The target was N-(5'-phosphoribosyl)anthranilate isomerase, an enzyme of tryptophan biosynthesis. Its binding site was a patch of loops and helices, and the binder was a 115-residue nanobody.

Target sequence: MKSPESLVNETPAGMQQQAAPHRTRVKLCGLSKPEDVAHAIDLGADAIGLVFYPPSPRSVSVAQAVELVHDVPPFVSVVGLFVNATPDWIREVVSNVGLTLLQFHGDETAEQCEALAGVAGLPWLRALRVAADTQPADLVKSALNYSAASGLLFDTHVEGYGGGGKVFDWSLIPSELARRAVLSGGLNAQNVSDAIHRVRPYAVDVSSGIETPGAKGVKDHARMAAFVRAVRAADAE

Starting binder: QLQLVESGGGLVQAGGSMRLSCAASRNLLFFLMGWHRQAPGKQRELVAKIWQEFTQLADSVKGRFTISRDNTKNTVYLQMNSLKVEDTAVYYCAAYSYLTGKEYWGQGTQVTVSS

Backbone model:
Amino acid sequence: MKSPESLVNETPAGMQQQAAPHRTRVKLCGLSKPEDVAHAIDLGADAIGLVFYPPSPRSVSVAQAVELVHDVPPFVSVVGLFVNATPDWIREVVSNVGLTLLQFHGDETAEQCEALAGVAGLPWLRALRVAADTQPADLVKSALNYSAASGLLFDTHVEGYGGGGKVFDWSLIPSELARRAVLSGGLNAQNVSDAIHRVRPYAVDVSSGIETPGAKGVKDHARMAAFVRAVRAADAE
Amino acid sequence: QLQLVESGGGLVQAGGSMRLSCAASRNLLFFLMGWHRQAPGKQRELVAKIWQEFTQLADSVKGRFTISRDNTKNTVYLQMNSLKVEDTAVYYCAAYSYLTGKEYWGQGTQVTVSS
């Protein structure tokens, strides 16, 4: 019987193995209108994000979310974003909205995330805010602490909870974590190619970078298309 | 159906304090609650909002006003300190249901700040 290790990619003698083509998944987040969801689907997004945090300008009610999800095809993930939600709020949203994945974006501990996910019966992402002074060891420690998560999302955007002025160096994300991670925060069509090449993430996530400038929560369809094209182009290189 | 009843308004001298109350006819578990105000000849403006433990104040009242809630009484409060003449307005309690997307408004309570 071959061990699992003997089944791992070994380079055959006499052949130089090229790196496998990388397919970066795309999550388009903060959608609140049916036409924006339809456009995201037409662009081939792997996931859409709905925000269930009322203080956010991107938030949706349960009734809105039910409408938004109605026509989402089966291979598109529907991610619900929560910030320090109560179990009752999680239960209410999940029992009415066809979410496929949770995203915990607040100050939740690993135990709280696991408990909330247990209420929902769904897999979950843990979003970690990454500041300019965050060390690679901090990311490794967080990955161990949140090991029950289906994945990590690294939010490098300093707006809101982050410190101002400095941008985290994406290359500091350890490569083992990066290949399993969702890279988020400050991404747009102009910088996503560089982020993909430097980080090689499992996925990229964008919210404000596809919005009309100065109009938080209002998606710009041309910016959505440009973002997806930039991701696809980066992968083809 | 949600009914909102404001109380606590009236006349107060500049520099004084006042607390407005908004009593709701049912629990406010999934409601974004807020206080708005409308001065004569002006547009209605947001003063404060509260969702669970999150609060946000308008810049014009930050440091002087506080919003809070008592879930056991289904009541939201606006504590107004260091009142100014420009705070004179009708103050409205508002609720937004994050279940249904419906808005609810109280009838308003007059606050008059005299110099």
């Amino acid at each position: 019987m071959k061990s699992p290790e003997s089944l791992v990619n070994e380079t055959p003698a006499g052949m130089q193995q090229q790196a496998a083509p990388h397919r970066t998944r795309v999550k388009l987040c903060g959608l609140s209108k049916p036409e924006d969801v339809a456009h995201a689907i037409d662009l081939g997004a792997d996931a859409i994000g709905l925000v269930f945090y009322p203080p956010s300008p991107r938030s949706v009610s349960v009734a809105q979310a039910v409408e938004l999800v109605h026509d989402v095809p089966p291979f598109v993930s529907v991610v619900g974003l929560f910030v320090n939600a109560t179990p009752d709020w999680i239960r209410e949203v999940v029992s009415n909205v066809g979410l496929t994945l949770l995203q915990f974006h607040g100050d939740e501990t690993a135990e709280q995330c696991e408990a909330l996910a247990g209420v929902a019966g769904l897999p979950w992402l843990r979003a970690l805010r990454v500041a300019a002074d965050t060390q690679p060891a901090d990311l490794v420690k967080s990955a161990l602490n949140y090991s029950a998560a289906s994945g990590l999302l690294f939010d490098t955007h300093v707006e809101g909870y982050g410190g101002g002025g400095k941008v985290f160096d994406w290359s500091l994300i350890p490569s083992e974590l990066a290949r399993r991670a969702v890279l988020s925060g400050g991404l747009n069509a102009q910088n996503v190619s560089d982020a993909i090449h430097r980080v090689r993430p499992y996925a990229v996530d964008v919210s404000s970078g596809i919005e009309t400038p100065g109009a938080k929560g209002v998606k710009d369809h041309a910016r959505m298309a440009a973002f997806v094209r930039a991701v696809r182009a980066a992968d083809a290189e | 159906q949600l009914q909102l009843v404001e109380s606590g308004g009236g006349l107060v001298q500049a520099g004084g304090s006042m607390r407005l109350s908004c009593a709701a006819s049912r629990n406010l578990l999934f409601f974004l609650m807020g206080w708005h105000r409308q001065a004569p000849g002006k547009q209605r403006e947001l003063v404060a909002k509260i969702w669970q433990e999150f609060t946000q104040l308008a810049d014009s009242v930050k440091g002087r006003f506080t919003i809070s809630r008592d879930n056991t009484k289904n009541t939201v409060y606006l504590q107004m300190n260091s009142l100014k003449v420009e705070d004179t307005a009708v103050y409205y309690c508002a609720a937004y249901s994050y279940l249904t997307g419906k808005e609810y408004w109280g009838q308003g309570t007059q606050v008059t700040v005299s110099s």

The target's loops contributed Y53, P54, P55, V60, S61, N84, A85 and T86 to the site, and its helices V62, A63, D88, W89 and E92. Numbering here runs sequentially along each chain and follows no antibody scheme. All structures and binding outcomes were computed, not measured. Each design was compared with the parent sequence, meaning the best one up to that point, and only an improvement replaced it.

## Design 1: G101M

In this model, G101M appeared to leave the binder worse at binding the target. G101, in CDR3, had only grazed target S61, and the methionine variant could not be placed reliably. The loop may need glycine's small size or backbone freedom, but the contacts did not settle this.

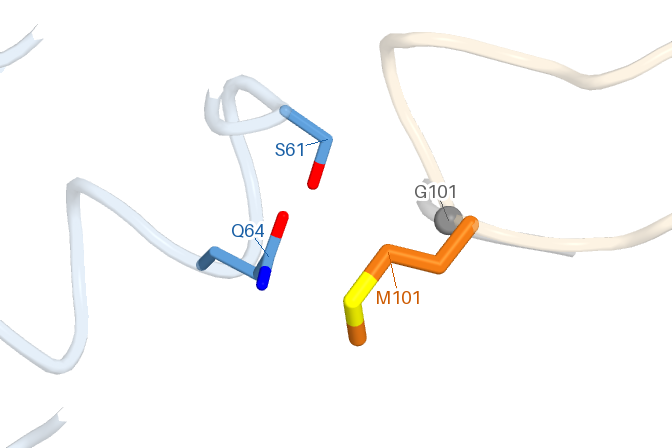
G101M beside target S61 and Q64, with the old side chain in gray, the new one in orange and target residues in blue. Each close-up shows one of several predicted models, with close polar atoms joined by dashes; the discussion ignores those that don't recur across predictions.

## Design 2: F54A

The F54A change in CDR2 decreased the binder's predicted affinity. The phenylalanine had rested against target P55, and with alanine no dependable binding arrangement emerged. Aromatic rings stack well on proline, so the lost ring was the likely cause.

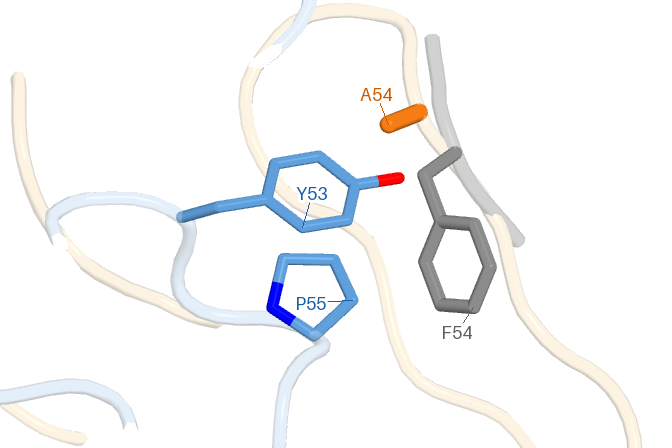
F54A with target Y53 and P55.

## Design 3: F30R

The F30R variant was predicted to bind less tightly than the parent sequence. In CDR1, F30 had lain against target D88, W89 and E92, whereas arginine made only a salt bridge to E92. Binder L32 gained contact with target P54, but binder Y98 lost its packing on V60 and its hydrogen bonds to S59 and the P54 backbone. The charge pair apparently could not replace the ring's broad contact with the helix.

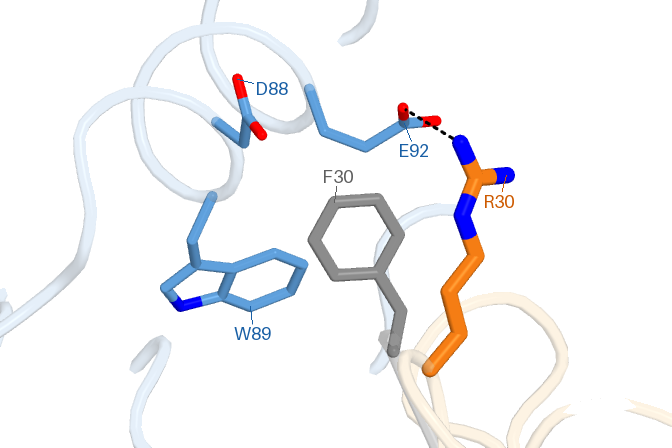
F30R with target D88, W89 and E92.

## Design 4: F30S

F30S left the modelled binder far worse at binding, with no trustworthy placement on the target. Serine is small and polar, and probably could not cover the surface of target D88, W89 and E92 as phenylalanine had.

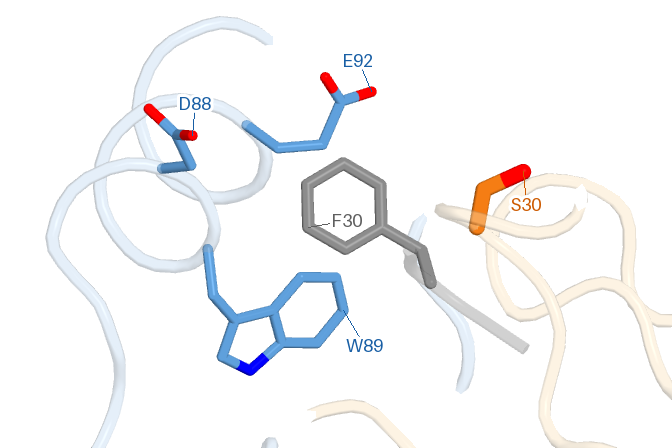
F30S beside target D88, W89 and E92.

## Design 5: F30H

The F30H change lowered the computed affinity. Histidine kept contact with target E92 but gave up D88 and W89. Elsewhere, binder K49 gained a hydrogen bond to the target P55 backbone and binder F54 reached target Y53, while binder Y98 lost its bond to target S59. Together, the three replacements suggested that position 30 needed a large nonpolar face.

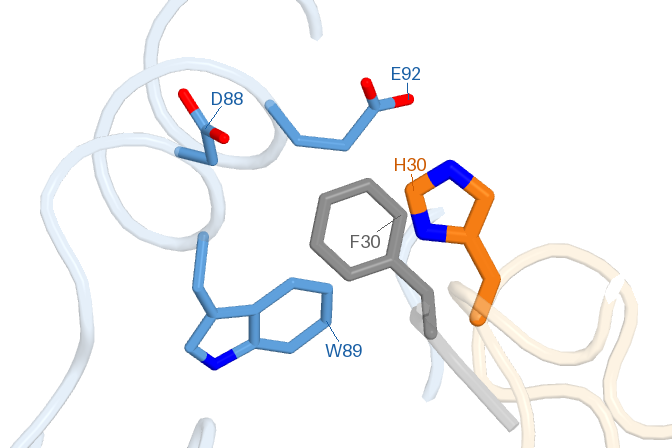
F30H near target D88, W89 and E92.

## Design 6: L99S

The L99S variant was predicted to bind far more tightly than the parent sequence, and it became the new parent. In CDR3, leucine had packed against target V62 and E92. Serine kept the backbone hydrogen bond with target A63 and added a hydrogen bond to E92, although binder Y98 lost its bond to the target P54 backbone. A small polar side chain plausibly suited the space beside the charged glutamate better than a bulky hydrophobic one.

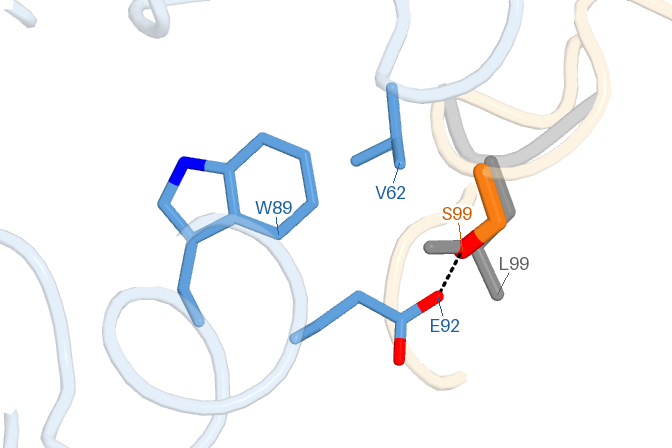
L99S with target V62, W89 and E92.

## Design 7: Y98A

In the model, Y98A made the binder better at binding, and it was carried forward alongside L99S. This CDR3 tyrosine had touched target P54, S59, V60, S61 and W89 and hydrogen-bonded to S59. Alanine retained just the W89 contact and the backbone hydrogen bond with V62.

New contacts formed elsewhere: binder L32 met target P54, binder W51 met target Y53, and binder K49 hydrogen-bonded to the target P55 backbone. Despite its many contacts, the tyrosine may have kept the rest of the binder from settling against that loop.

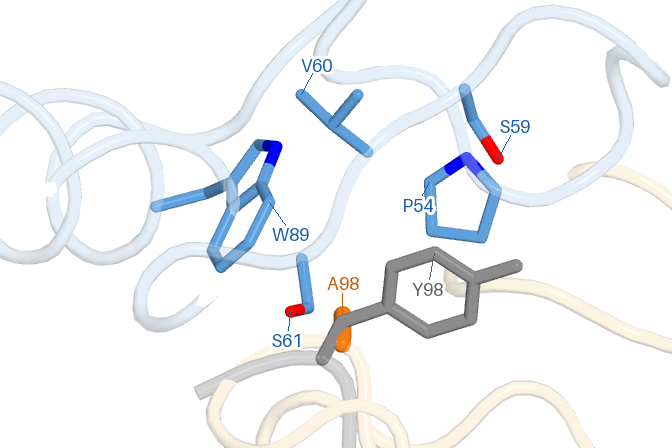
Y98A among target P54, S59, V60, S61 and W89.

## Design 8: A98F

The A98F change sharply decreased predicted affinity, so alanine stayed. Phenylalanine kept the V62 backbone bond and the W89 contact on the target, and restored the packing on P54, S59, V60 and S61. However, the contacts just gained by binder L32, K49 and W51 disappeared. This supported the idea that a ring at position 98 obstructed a better overall fit.

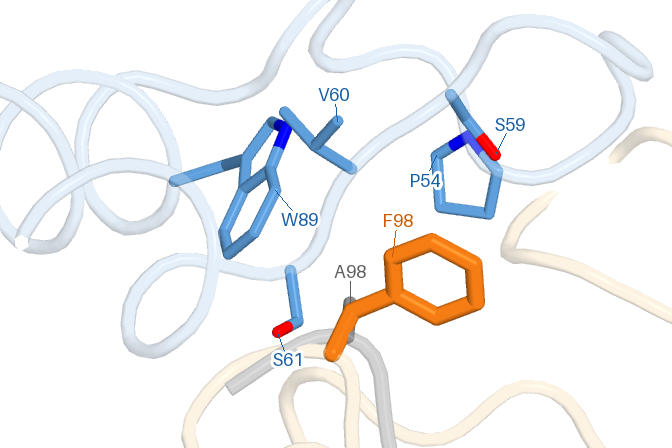
A98F among target P54, S59, V60, S61 and W89.

## Design 9: F54Y

The F54Y variant was expected to bind about as tightly as the parent sequence and was not adopted. Tyrosine lay against target P55 just as phenylalanine had. Read alongside F54A, this suggested that the ring mattered and the added hydroxyl made little difference.

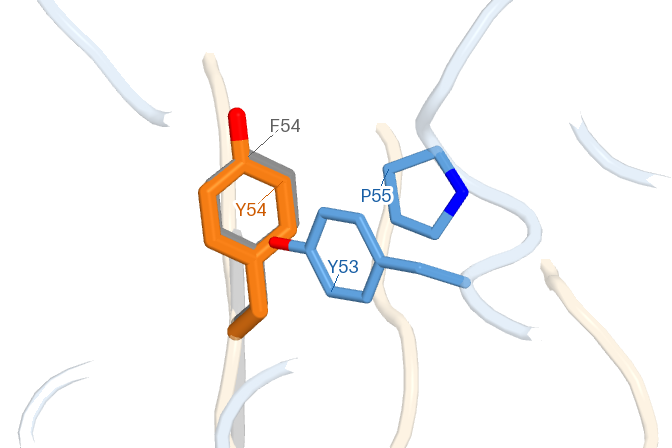
F54Y with target Y53 and P55.

## Design 10: W51L

As modelled, W51L left the binder much worse at binding. This CDR2 tryptophan had spanned target Y53, P54, P55 and W89, and the leucine variant had no convincing docked arrangement. Leucine is also hydrophobic, but presumably lacked the broad, flat surface needed to reach both the proline loop and the helix.

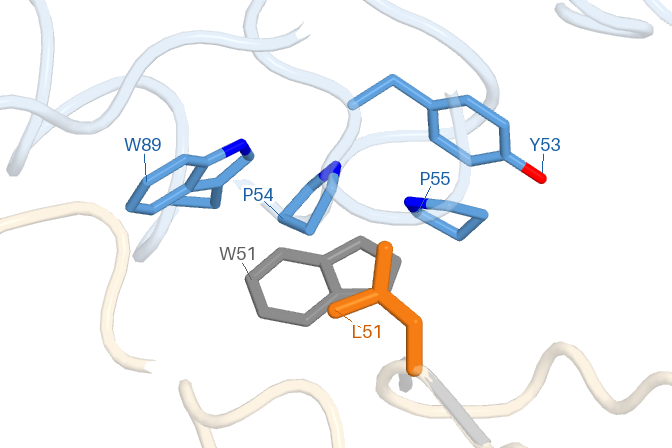
W51L laid onto the earlier design's pose, with target Y53, P54, P55 and W89.

## Design 11: Q52L

The Q52L change in CDR2 greatly reduced computed affinity. Glutamine had both packed against target T86 and hydrogen-bonded to it, while the variant's position on the target was uncertain. Leucine's side chain cannot form hydrogen bonds, so losing that polar pairing was a plausible cause.

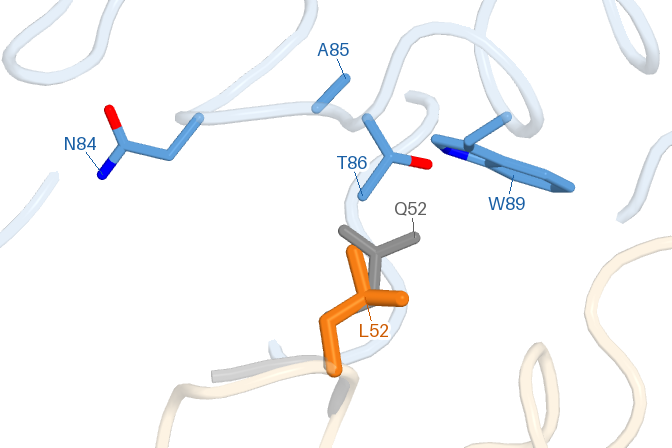
Q52L laid onto the earlier design's pose, with target N84, A85, T86 and W89.

## Design 12: S99T

The S99T variant was predicted to bind roughly as tightly as the parent sequence, which kept its serine. Threonine preserved the backbone hydrogen bonds with target V62 and A63, but packed against E92 instead of hydrogen-bonding to it. The earlier gain from L99S therefore probably owed more to a smaller, more polar side chain than to that particular bond.

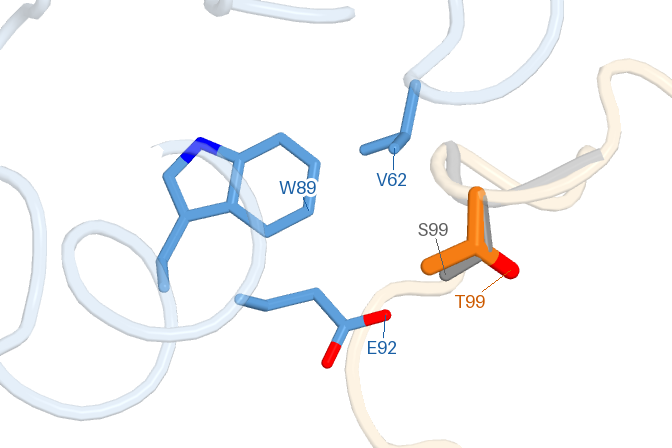
S99T with target V62, W89 and E92.

## Design 13: Y96L

In this model, Y96L appeared to leave the binder no better or worse at binding, and it was not carried forward. The CDR3 tyrosine had touched target P54, whereas leucine made no consistent contact with the target. That contact seemed dispensable, perhaps because binder L32 and W51 also covered the proline.

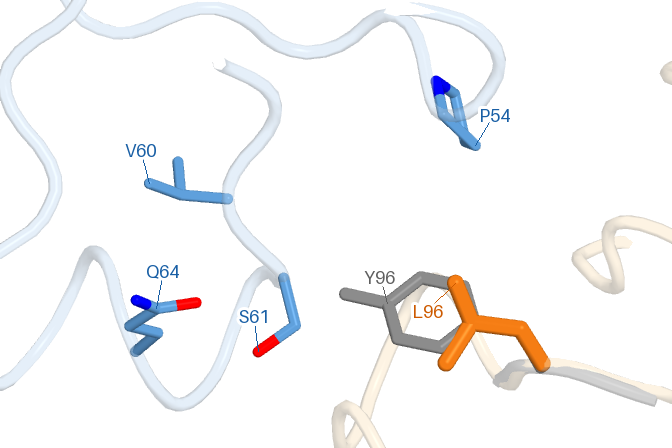
Y96L with target P54, V60, S61 and Q64.

## Design 14: W51R

The W51R change caused a large drop in predicted affinity. Where tryptophan had fitted against target Y53, P54, P55 and W89, arginine yielded no reliable complex. Neither this long, charged side chain nor leucine could stand in, which pointed to a need for the wide aromatic ring system.

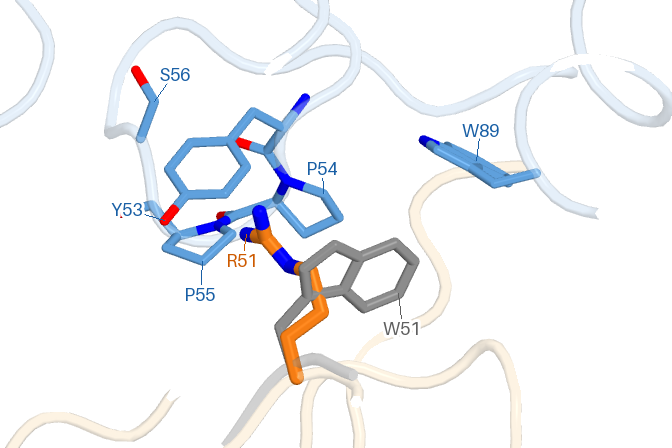
W51R laid onto the earlier design's pose, with target Y53, P54, P55, S56 and W89.

## Design 15: T100I

The T100I variant was computed to bind far less tightly than the parent sequence. T100, in CDR3, had only brushed target S61 and A63, yet the isoleucine variant could not be positioned with confidence. Such slight contacts did not explain so large a loss.

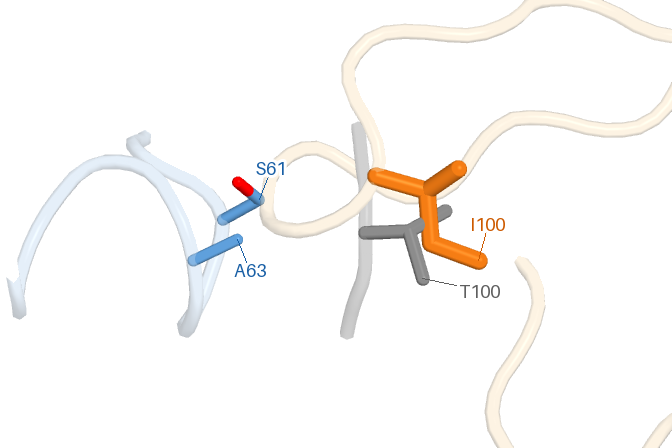
T100I laid onto the earlier design's pose, with target S61 and A63.

## The resulting binder

The best design overall was Y98A+L99S. It was predicted to bind far better than the starting binder, and its interface was modelled with confidence.

Final sequence: QLQLVESGGGLVQAGGSMRLSCAASRNLLFFLMGWHRQAPGKQRELVAKIWQEFTQLADSVKGRFTISRDNTKNTVYLQMNSLKVEDTAVYYCAAYSASTGKEYWGQGTQVTVSS

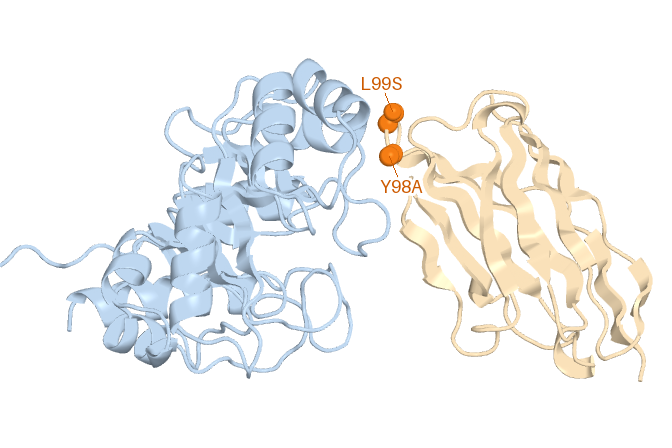
The whole final complex, with the target in pale blue, the binder in pale orange and the side chains changed by Y98A+L99S as orange spheres.

The predictions favored aromatic binder side chains on the target's prolines and neighboring helix: F30 against D88, W89 and E92, W51 bridging Y53–P55 and W89, and phenylalanine or tyrosine at position 54 against P55. They also favored binder Q52 as a polar partner for target T86. In CDR3 they preferred small residues, alanine at 98 and serine or threonine at 99, with the backbone hydrogen-bonded to target V62 and A63. Position 96 accepted either tyrosine or leucine.

The binder changes to avoid, according to the model, were a ring at 98, leucine at 52 or 99, polar or charged residues at 30, and loss of the rings at 51 and 54. Bulkier hydrophobic replacements for T100 and G101 were also disfavored, even though both residues made little contact with the target.